Fitting a minibinder to bacterioferritin

How does a small protein cover a greasy surface while also satisfying the polar groups scattered around it? That is the problem posed by this site on bacterioferritin, a bacterial iron-storage protein. Its helices and a neighbouring loop offer nonpolar side chains alongside acids, an amide, a histidine and a lysine.

The target sequence: MAEKNITRDQLAELLNEDLAREYQAIIAYVVYSQVIKGAEYMSIADQLEQHAHEELEHALTISRQIDYLGHTPTVKAKPVKVSEDAREMLRFDLDNENETVRNYRQRVRQCEALNEFAMAEQIREILVQEQDHQIDLATALGEDVPDVGTAGD

The starting binder, 67 residues long: SDDDDSDDDEDIQAKIAELEQRAKSLPPDARELAEQFLRALKLVARAGNKSLQEVAIQILEEIFRRN

This is the structural model for those sequences.
């Protein structure tokens, strides 16, 4: 229902929330990759560095779409949580990825409802990487990837 | 080894100082975001991680371009 009633202006506002979350992710991945301790976390620390690079690409992509819709890309980031515990750092990252996957799934549907198929395609490409991030983080935690559900089952 | 590394350290410190000066002219919200990435840049500069330095610098430049 909400997806069919969304306007282009509302889509841009939601993409700005997504952009703020991308900034949150970049900061978290950069910082955690440099401070996480423990031999068992060395492999994931390298992956967090790669994740930071990919989130930069996402932020640039989303910014261009917001500009395309006639809006100004936000300069705010969602708050970065802090921890000294490696598992808690990884949990914060996974929580962020789960929320991001849920939101971008909705964005694809919203873009398609507005006939923005090229934008939807770019967001699908982001989703491929975000799923890989979920897999990396869940694996590092020794867990299965969580089911984040789908809107409009 | 150390000789070339010394020049790289001075280069990144000069870049950080330049970015800090440019951030002072930003509107409050943009300045707050830039300051977060400046702190991240300083962290990865101390670690010698040039790849992540580039990530932080690219975001900072984007913030400046838009403001």
């Amino acid at each position: 229902m909400a997806e069919k009633n969304i306007t282009r202006d509302q889509l841009a506002e939601l993409l700005n929330e997504d952009l703020a979350r991308e900034y949150q992710a970049i900061i978290a991945y950069v910082v955690y990759s440099q401070v996480i301790k423990g031999a068992e976390y060395m492999s994931i620390a390298d992956q967090l560095e790669q994740h930071a690079h990919e989130e930069l690409e996402h932020a640039l992509t989303i910014s261009r779409q917001i500009d395309y819709l006639g809006h100004t890309p936000t300069v705010k980031a969602k708050p970065v949580k802090v921890s000294e515990d490696a598992r808690e750092m990884l949990r914060f990252d996974l929580d962020n990825e789960n929320e991001t996957v849920r939101n971008y799934r909705q964005r694809v549907r919203q873009c398609e409802a507005l006939n923005e198929f090229a934008m939807a395609e770019q967001i699908r490409e982001i989703l491929v990487q975000e799923q890989d991030h979920q897999i990396d983080l869940a694996t590092a935690l020794g867990e299965d990837v969580p089911d984040v559900g789908t809107a409009g089952d | 080894s150390d000789d070339d590394d010394s020049d790289d350290d001075e280069d990144i410190q000069a870049k950080i100082a330049e970015l800090e000066q440019r951030a002072k002219s930003l509107p409050p919200d943009a300045r707050e975001l830039a300051e977060q990435f400046l702190r991240a840049l300083k962290l990865v500069a101390r670690a010698g991680n040039k790849s992540l330095q580039e990530v932080a610098i690219q975001i900072l430049e984007e913030i400046f371009r838009r403001n």

The binder meets the target mainly through its second and third helices. Each mutant is built on, and compared with, the best design so far, called the reference. Mutations are always in the binder. All structures and binding outcomes here are computed, and none has been measured.

1. Q: Gln36, in the binder's second helix, rests against target Ile27. What does Gln36His do? A: Computed binding drops sharply. Histidine still touches Ile27, so the contacts alone do not explain the loss. A rigid ring may suit this spot less well than a flexible amide.

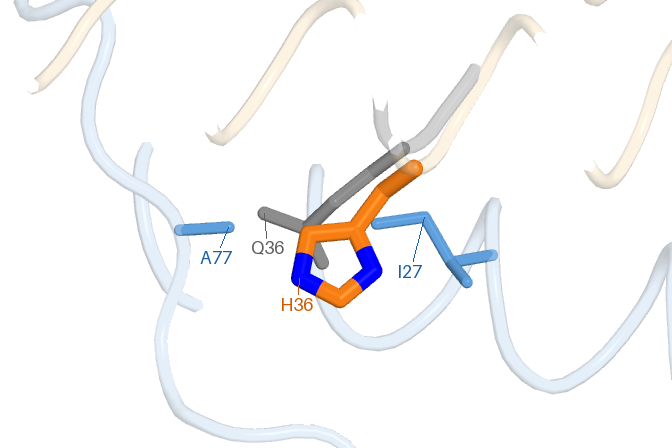
Gln36His with target Ile27 and Ala77; in the close-ups, the old side chain is gray, the new one orange and the target's residues blue. These views use one predicted model apiece and draw its polar contacts as dashes; the discussion ignores those that don't recur across predictions.

2. Q: Asn49, in the loop between the binder's two contact helices, hydrogen-bonds to target Glu49. How does Asn49Ser fare? A: It is a much poorer predicted binder. The complex cannot be modelled with confidence. Serine also donates hydrogen bonds, but may be too short to reach the acid.

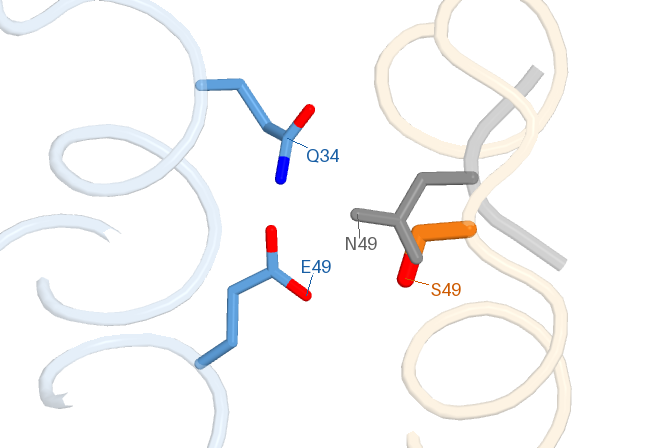
Asn49Ser with target Gln34 and Glu49.

3. Q: Leu33 lies against target Tyr23, Val75 and Ala77, while Ala47 only grazes target Gln34. What about Leu33Ala + Ala47Gln? A: The pair underperforms badly in silico. Ala33 keeps only Val75. Gln47 meets Gln34, and binder Leu43, Asn49 and Ile63 pick up contacts, without making up the difference. Lost nonpolar bulk at 33 is the likely cause, though neither mutation is tested alone.

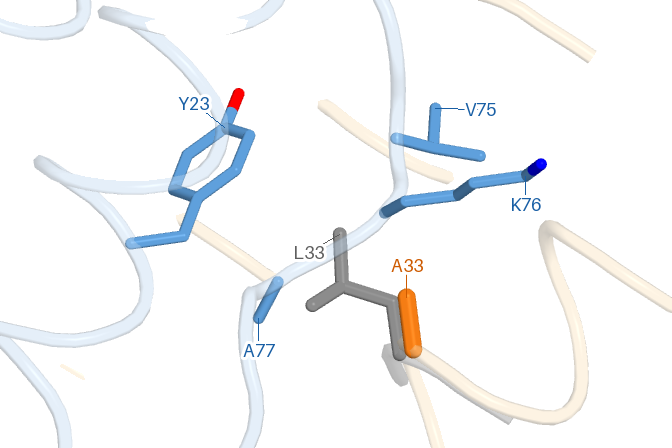
Leu33Ala with target Tyr23, Val75, Lys76 and Ala77.

4. Q: Leu43, in the second helix, sits on target Val31 and Gln34. What follows from Leu43Phe? A: Predicted binding is greatly reduced, and no reliable pose emerges. Both side chains are hydrophobic, so the trouble is probably the size and flat shape of the ring.

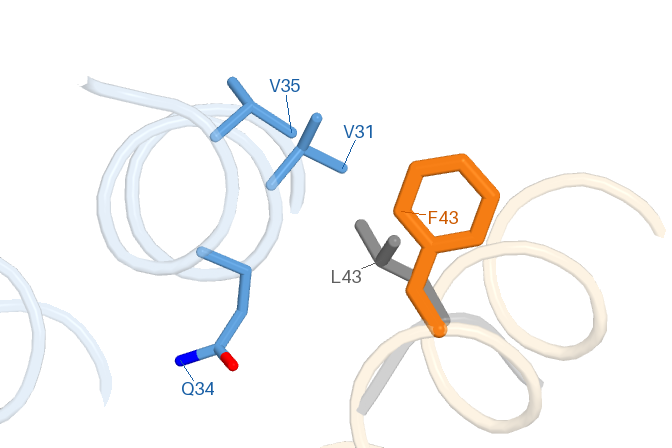
Leu43Phe with target Val31, Gln34 and Val35.

5. Q: Arg66, at the end of the third helix, leans on Pro73 in the target's loop. How does Arg66Ala compare? A: Computed binding goes down steeply. Alanine makes no consistent contact with the target. Arginine's long carbon stem presumably covers the proline in a way that a methyl group cannot.

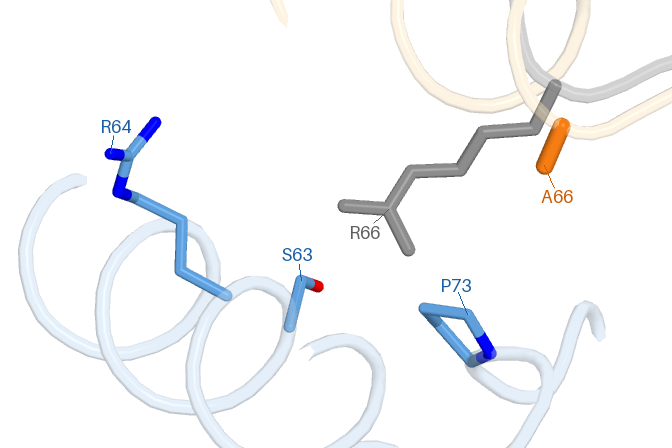
Arg66Ala with target Ser63, Arg64 and Pro73.

6. Q: Asp29 lies against target Lys76 and forms a salt bridge with it. What happens with Asp29Met? A: Predicted binding is reduced. Methionine still touches the lysine but has no charge to pair with it, which probably accounts for the decline.

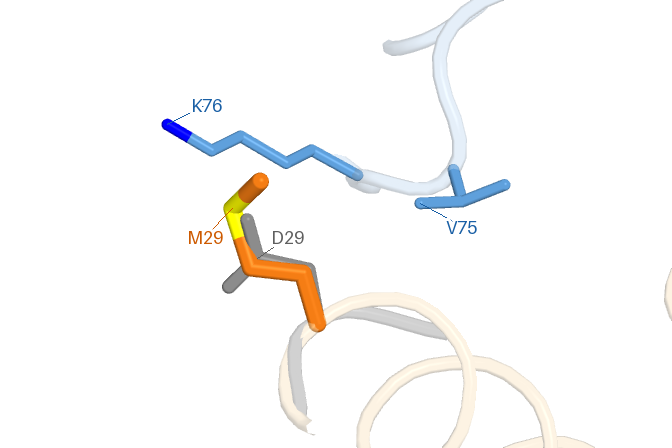
Asp29Met with target Val75 and Lys76.

7. Q: Val55, in the third helix, nestles against target His53 and Leu56. What is the effect of Val55Gln? A: The mutant is a far poorer predicted binder, and its placement on the target is uncertain. A longer, polar side chain seems ill suited to a spot filled by a compact nonpolar one.

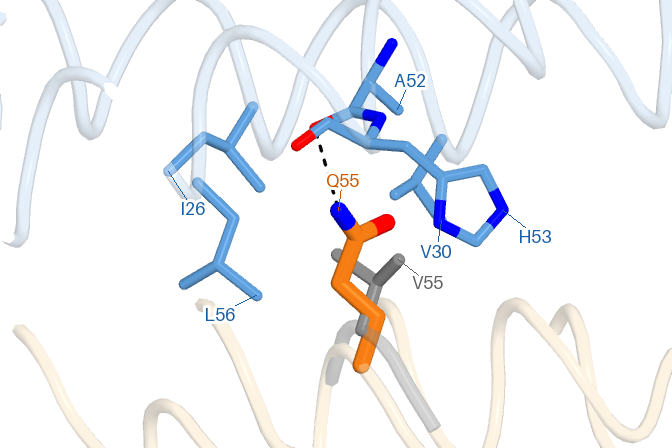
Val55Gln with target Ile26, Val30, His53 and Leu56.

8. Q: Leu52 sits among target Val30, Gln34 and Glu49. How does Leu52Tyr do? A: It underperforms by a wide margin in silico. With no trustworthy structure, the reason is a guess, but tyrosine may simply be too large for the space between those neighbours.

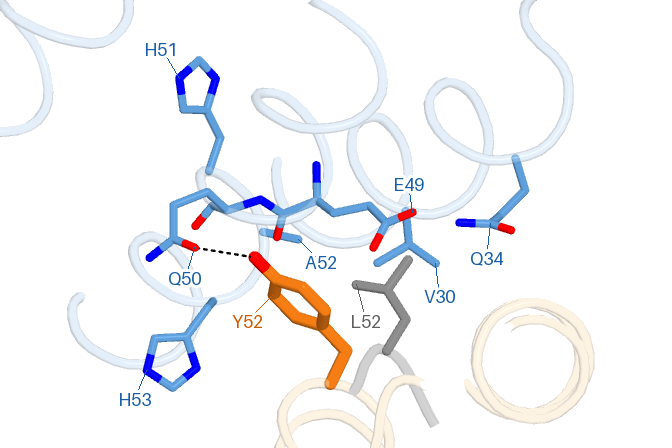
Leu52Tyr with target Val30, Gln34, Glu49 and His53.

9. Q: Ala47 brushes target Gln34, and Asn49 holds its hydrogen bond to target Glu49. What comes of Ala47Asn + Asn49His? A: Computed binding goes down. Asn47 hydrogen-bonds to Gln34, and His49 rests on that same residue, losing the bond to Glu49. Together with Asn49Ser, this suggests that the original bond matters, although the two mutations here cannot be separated.

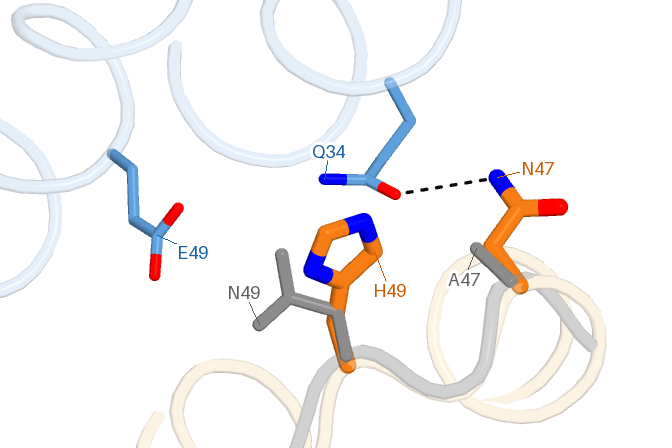
Ala47Asn + Asn49His with target Gln34 and Glu49.

10. Q: Asp29 pairs with target Lys76, and Ala47 sits at the fringe of target Gln34. What does Asp29Ser + Ala47Leu bring? A: Predicted binding falls a long way, leaving no dependable model of the complex. Serine gives up the charge, as methionine did, but crowding by leucine at 47 could also contribute.

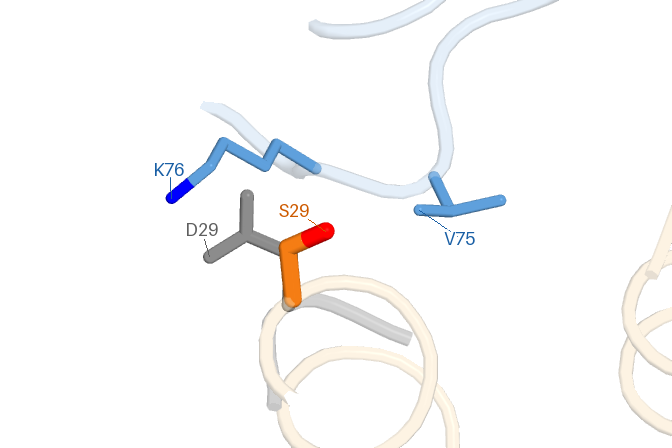
Asp29Ser with target Val75 and Lys76.

11. Q: Binder Ala56, in the third helix, has no lasting contact with the target. What about Ala56Ile? A: Predicted binding is improved, and this mutant becomes the reference. Isoleucine reaches target Val30, while binder Ile59 loses touch with target Ile26. The larger side chain probably fills a nonpolar gap that alanine left open.

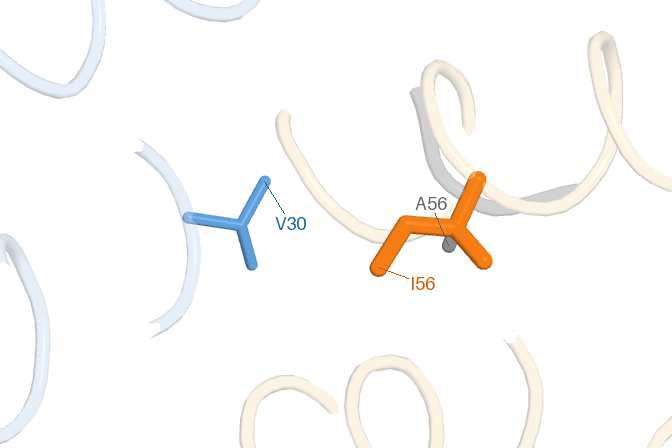
Ala56Ile with target Val30.

12. Q: In this reference, Leu43 touches target Val31, Gln34 and Val35. How does Leu43Trp fare? A: Computed binding drops heavily. Tryptophan keeps only Val35. With phenylalanine also faring poorly, the inference is that an aromatic ring cannot settle where leucine does.

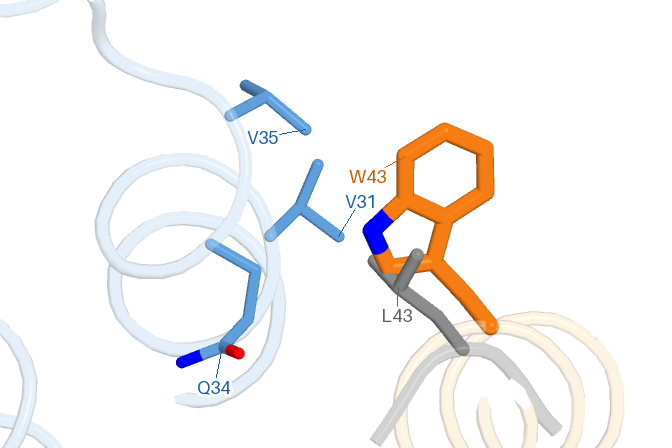
Leu43Trp with target Val31, Gln34 and Val35.

13. Q: Gln58, in the third helix, lies along target Leu56. What happens with Gln58Arg? A: It outperforms the reference in silico and takes its place. Arginine keeps the Leu56 contact and adds a salt bridge to target Glu57. It seems to suit both neighbours, offering a carbon stem to the leucine and a positive tip to the acid.

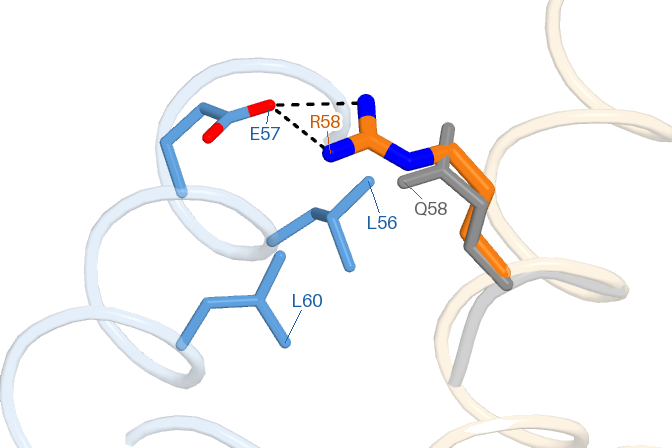
Gln58Arg with target Leu56, Glu57 and Leu60.

14. Q: Ala30 touches target Val75, and Arg58 engages target Leu56 and Glu57. What is the effect of Ala30Leu + Arg58Phe? A: Predicted binding is severely reduced, and the binder finds no convincing position. Phenylalanine cannot form the salt bridge, and leucine may crowd Val75. Either or both could be responsible.

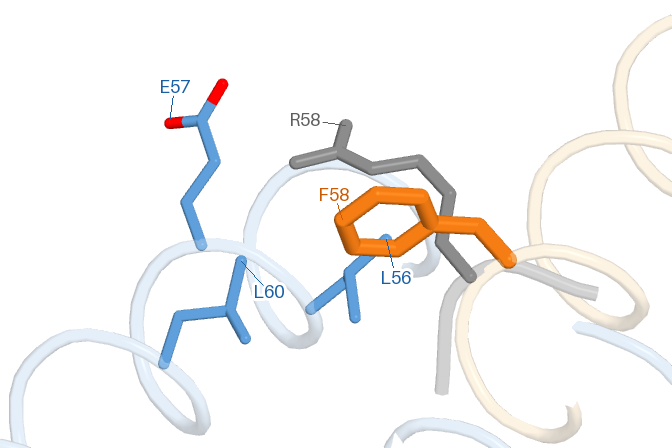
Arg58Phe with target Leu56, Glu57 and Leu60.

15. Q: Arg66 rests on target Pro73, and the terminal Asn67 only skims target Val75. How does Arg66Leu + Asn67Gln compare? A: Computed binding goes up, and both mutations enter the reference. Leu66 covers Pro73 and Val75, while Gln67 remains marginal. Binder Ile59 regains target Ile26, and binder Glu62 gains a hydrogen bond to target Ser63. Better nonpolar packing at 66 is a plausible reason, but the leucine is not tested on its own.

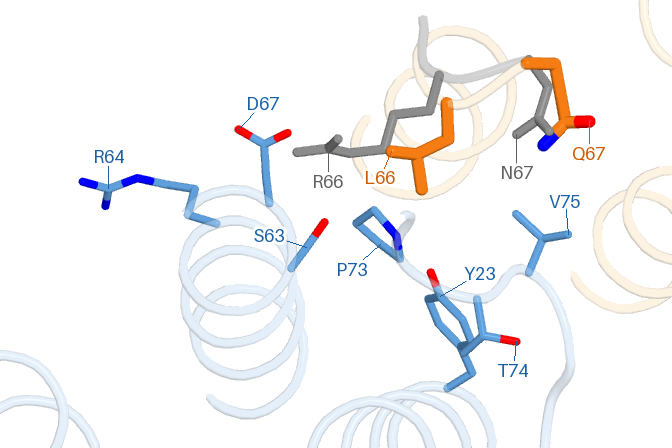
Arg66Leu + Asn67Gln with target Tyr23, Ser63, Pro73 and Val75.

16. Q: Asp29 now touches target Lys76 without a salt bridge, and Leu52 sits among target Val30, Gln34 and Glu49. What follows from Asp29Glu + Leu52Asp? A: This is a much poorer predicted binder. Glu29 restores the bridge to Lys76. Asp52 hydrogen-bonds to target His53, but gives up Val30 and Gln34 and places its negative charge beside Glu49. The bond from binder Glu62 to target Ser63 also disappears. Repulsion and lost packing at 52 probably dominate, though the pair leaves that unproven.

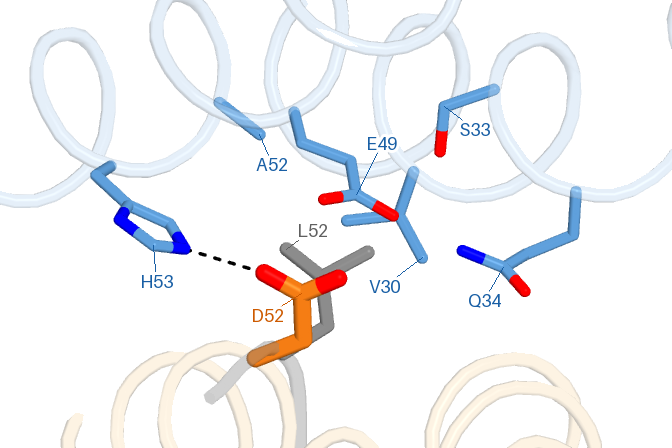
Leu52Asp with target Val30, Gln34, Glu49 and His53.

17. Q: Leu66 covers target Pro73 and Val75. What does Leu66Ile do? A: Predicted binding is essentially unchanged, so the reference keeps leucine. Isoleucine touches the same two residues. Given the result with alanine, this position appears to need enough nonpolar bulk, with little preference about branching.

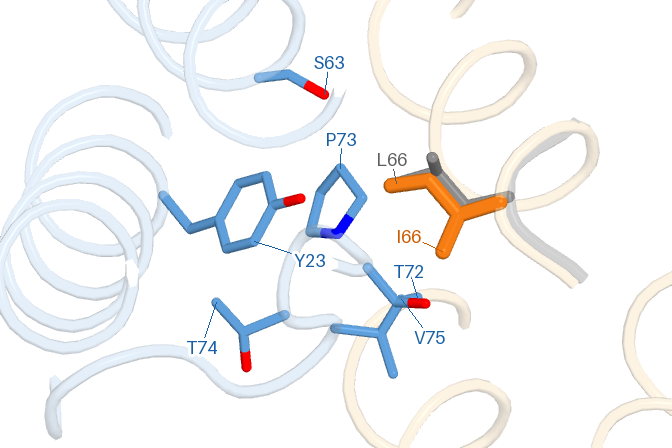
Leu66Ile with target Tyr23, Pro73 and Val75.

18. Q: Val44, in the second helix, abuts target Gln34. What comes of Val44Gln? A: The mutant strongly underperforms in silico. Glutamine touches target Val30 as well as Gln34, but binder Leu52 loses its own contact with Gln34. The longer polar side chain may disturb the packing around it, so reaching further is no help.

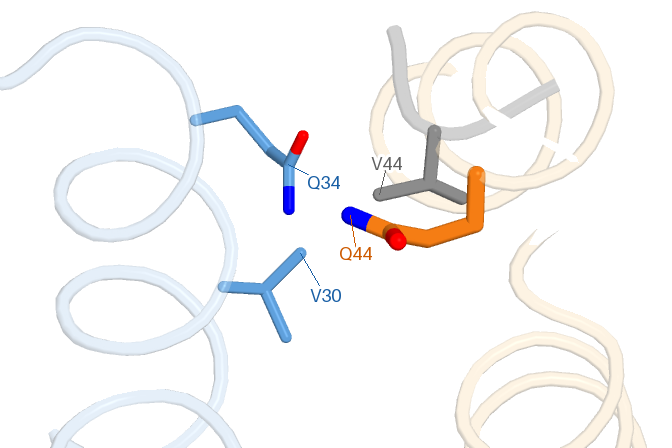
Val44Gln with target Val30 and Gln34.

19. Q: Ile59, in the third helix, lies on target Tyr23, Ile26 and Leu56. How does Ile59Gln fare? A: Computed binding stays about level, and the reference retains isoleucine. Glutamine keeps the same neighbours, although binder Glu62 loses its hydrogen bond to target Ser63. The contacts do not explain why an amide is tolerated in such nonpolar company.

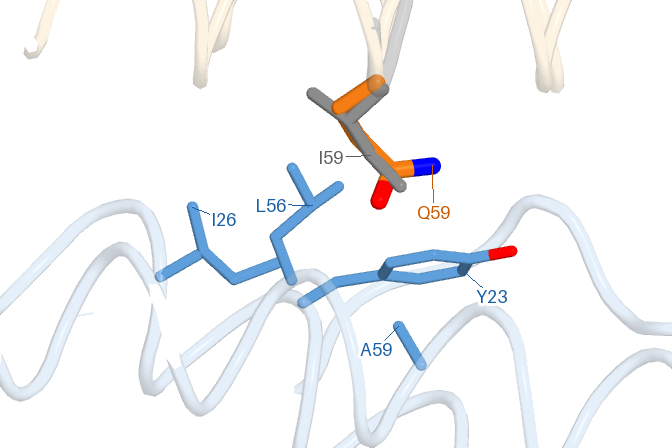
Ile59Gln with target Tyr23, Ile26, Leu56 and Ala59.

The best design overall is the reference from mutant 15, carrying Ala56Ile + Gln58Arg + Arg66Leu + Asn67Gln. It is a far better predicted binder than the starting design, and its interface is modelled with confidence.

Its sequence: SDDDDSDDDEDIQAKIAELEQRAKSLPPDARELAEQFLRALKLVARAGNKSLQEVIIRILEEIFRLQ

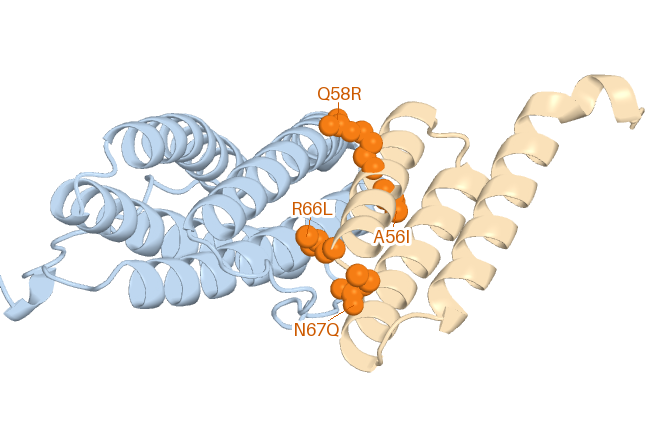
The final complex, with the target pale blue, the binder pale orange and the side chains that differ from the start as orange spheres.

So what does this target want? The predictions favor a core of well-fitted aliphatic side chains on the binder: Leu43, Val44 and Leu52 around target Gln34, Val55 against target His53 and Leu56, and Ile56 reaching target Val30. At the target's loop, they favor leucine or isoleucine at 66 over Pro73 and Val75, and probably leucine at 33. Binder Phe37, never varied, covers target Tyr23, Ile26 and Ile27, and position 59 beside it accepts isoleucine or glutamine.

Around that core, the predictions favor polar residues matched to their neighbours: Arg58 with target Glu57, Asn49 with target Glu49, an acid at 29 near target Lys76, and Gln36 on target Ile27. Binder Ser51 and Glu62, also never varied, hydrogen-bond to target His53 and Ser63.

The modelled results argue against aromatic rings at 43 or 52, histidine at 36, glutamine at 44 or 55, and shortening 49 to serine or 66 to alanine. Less certainly, because the evidence comes from paired mutations, they also argue against alanine at 33 and an acid at 52 facing target Glu49.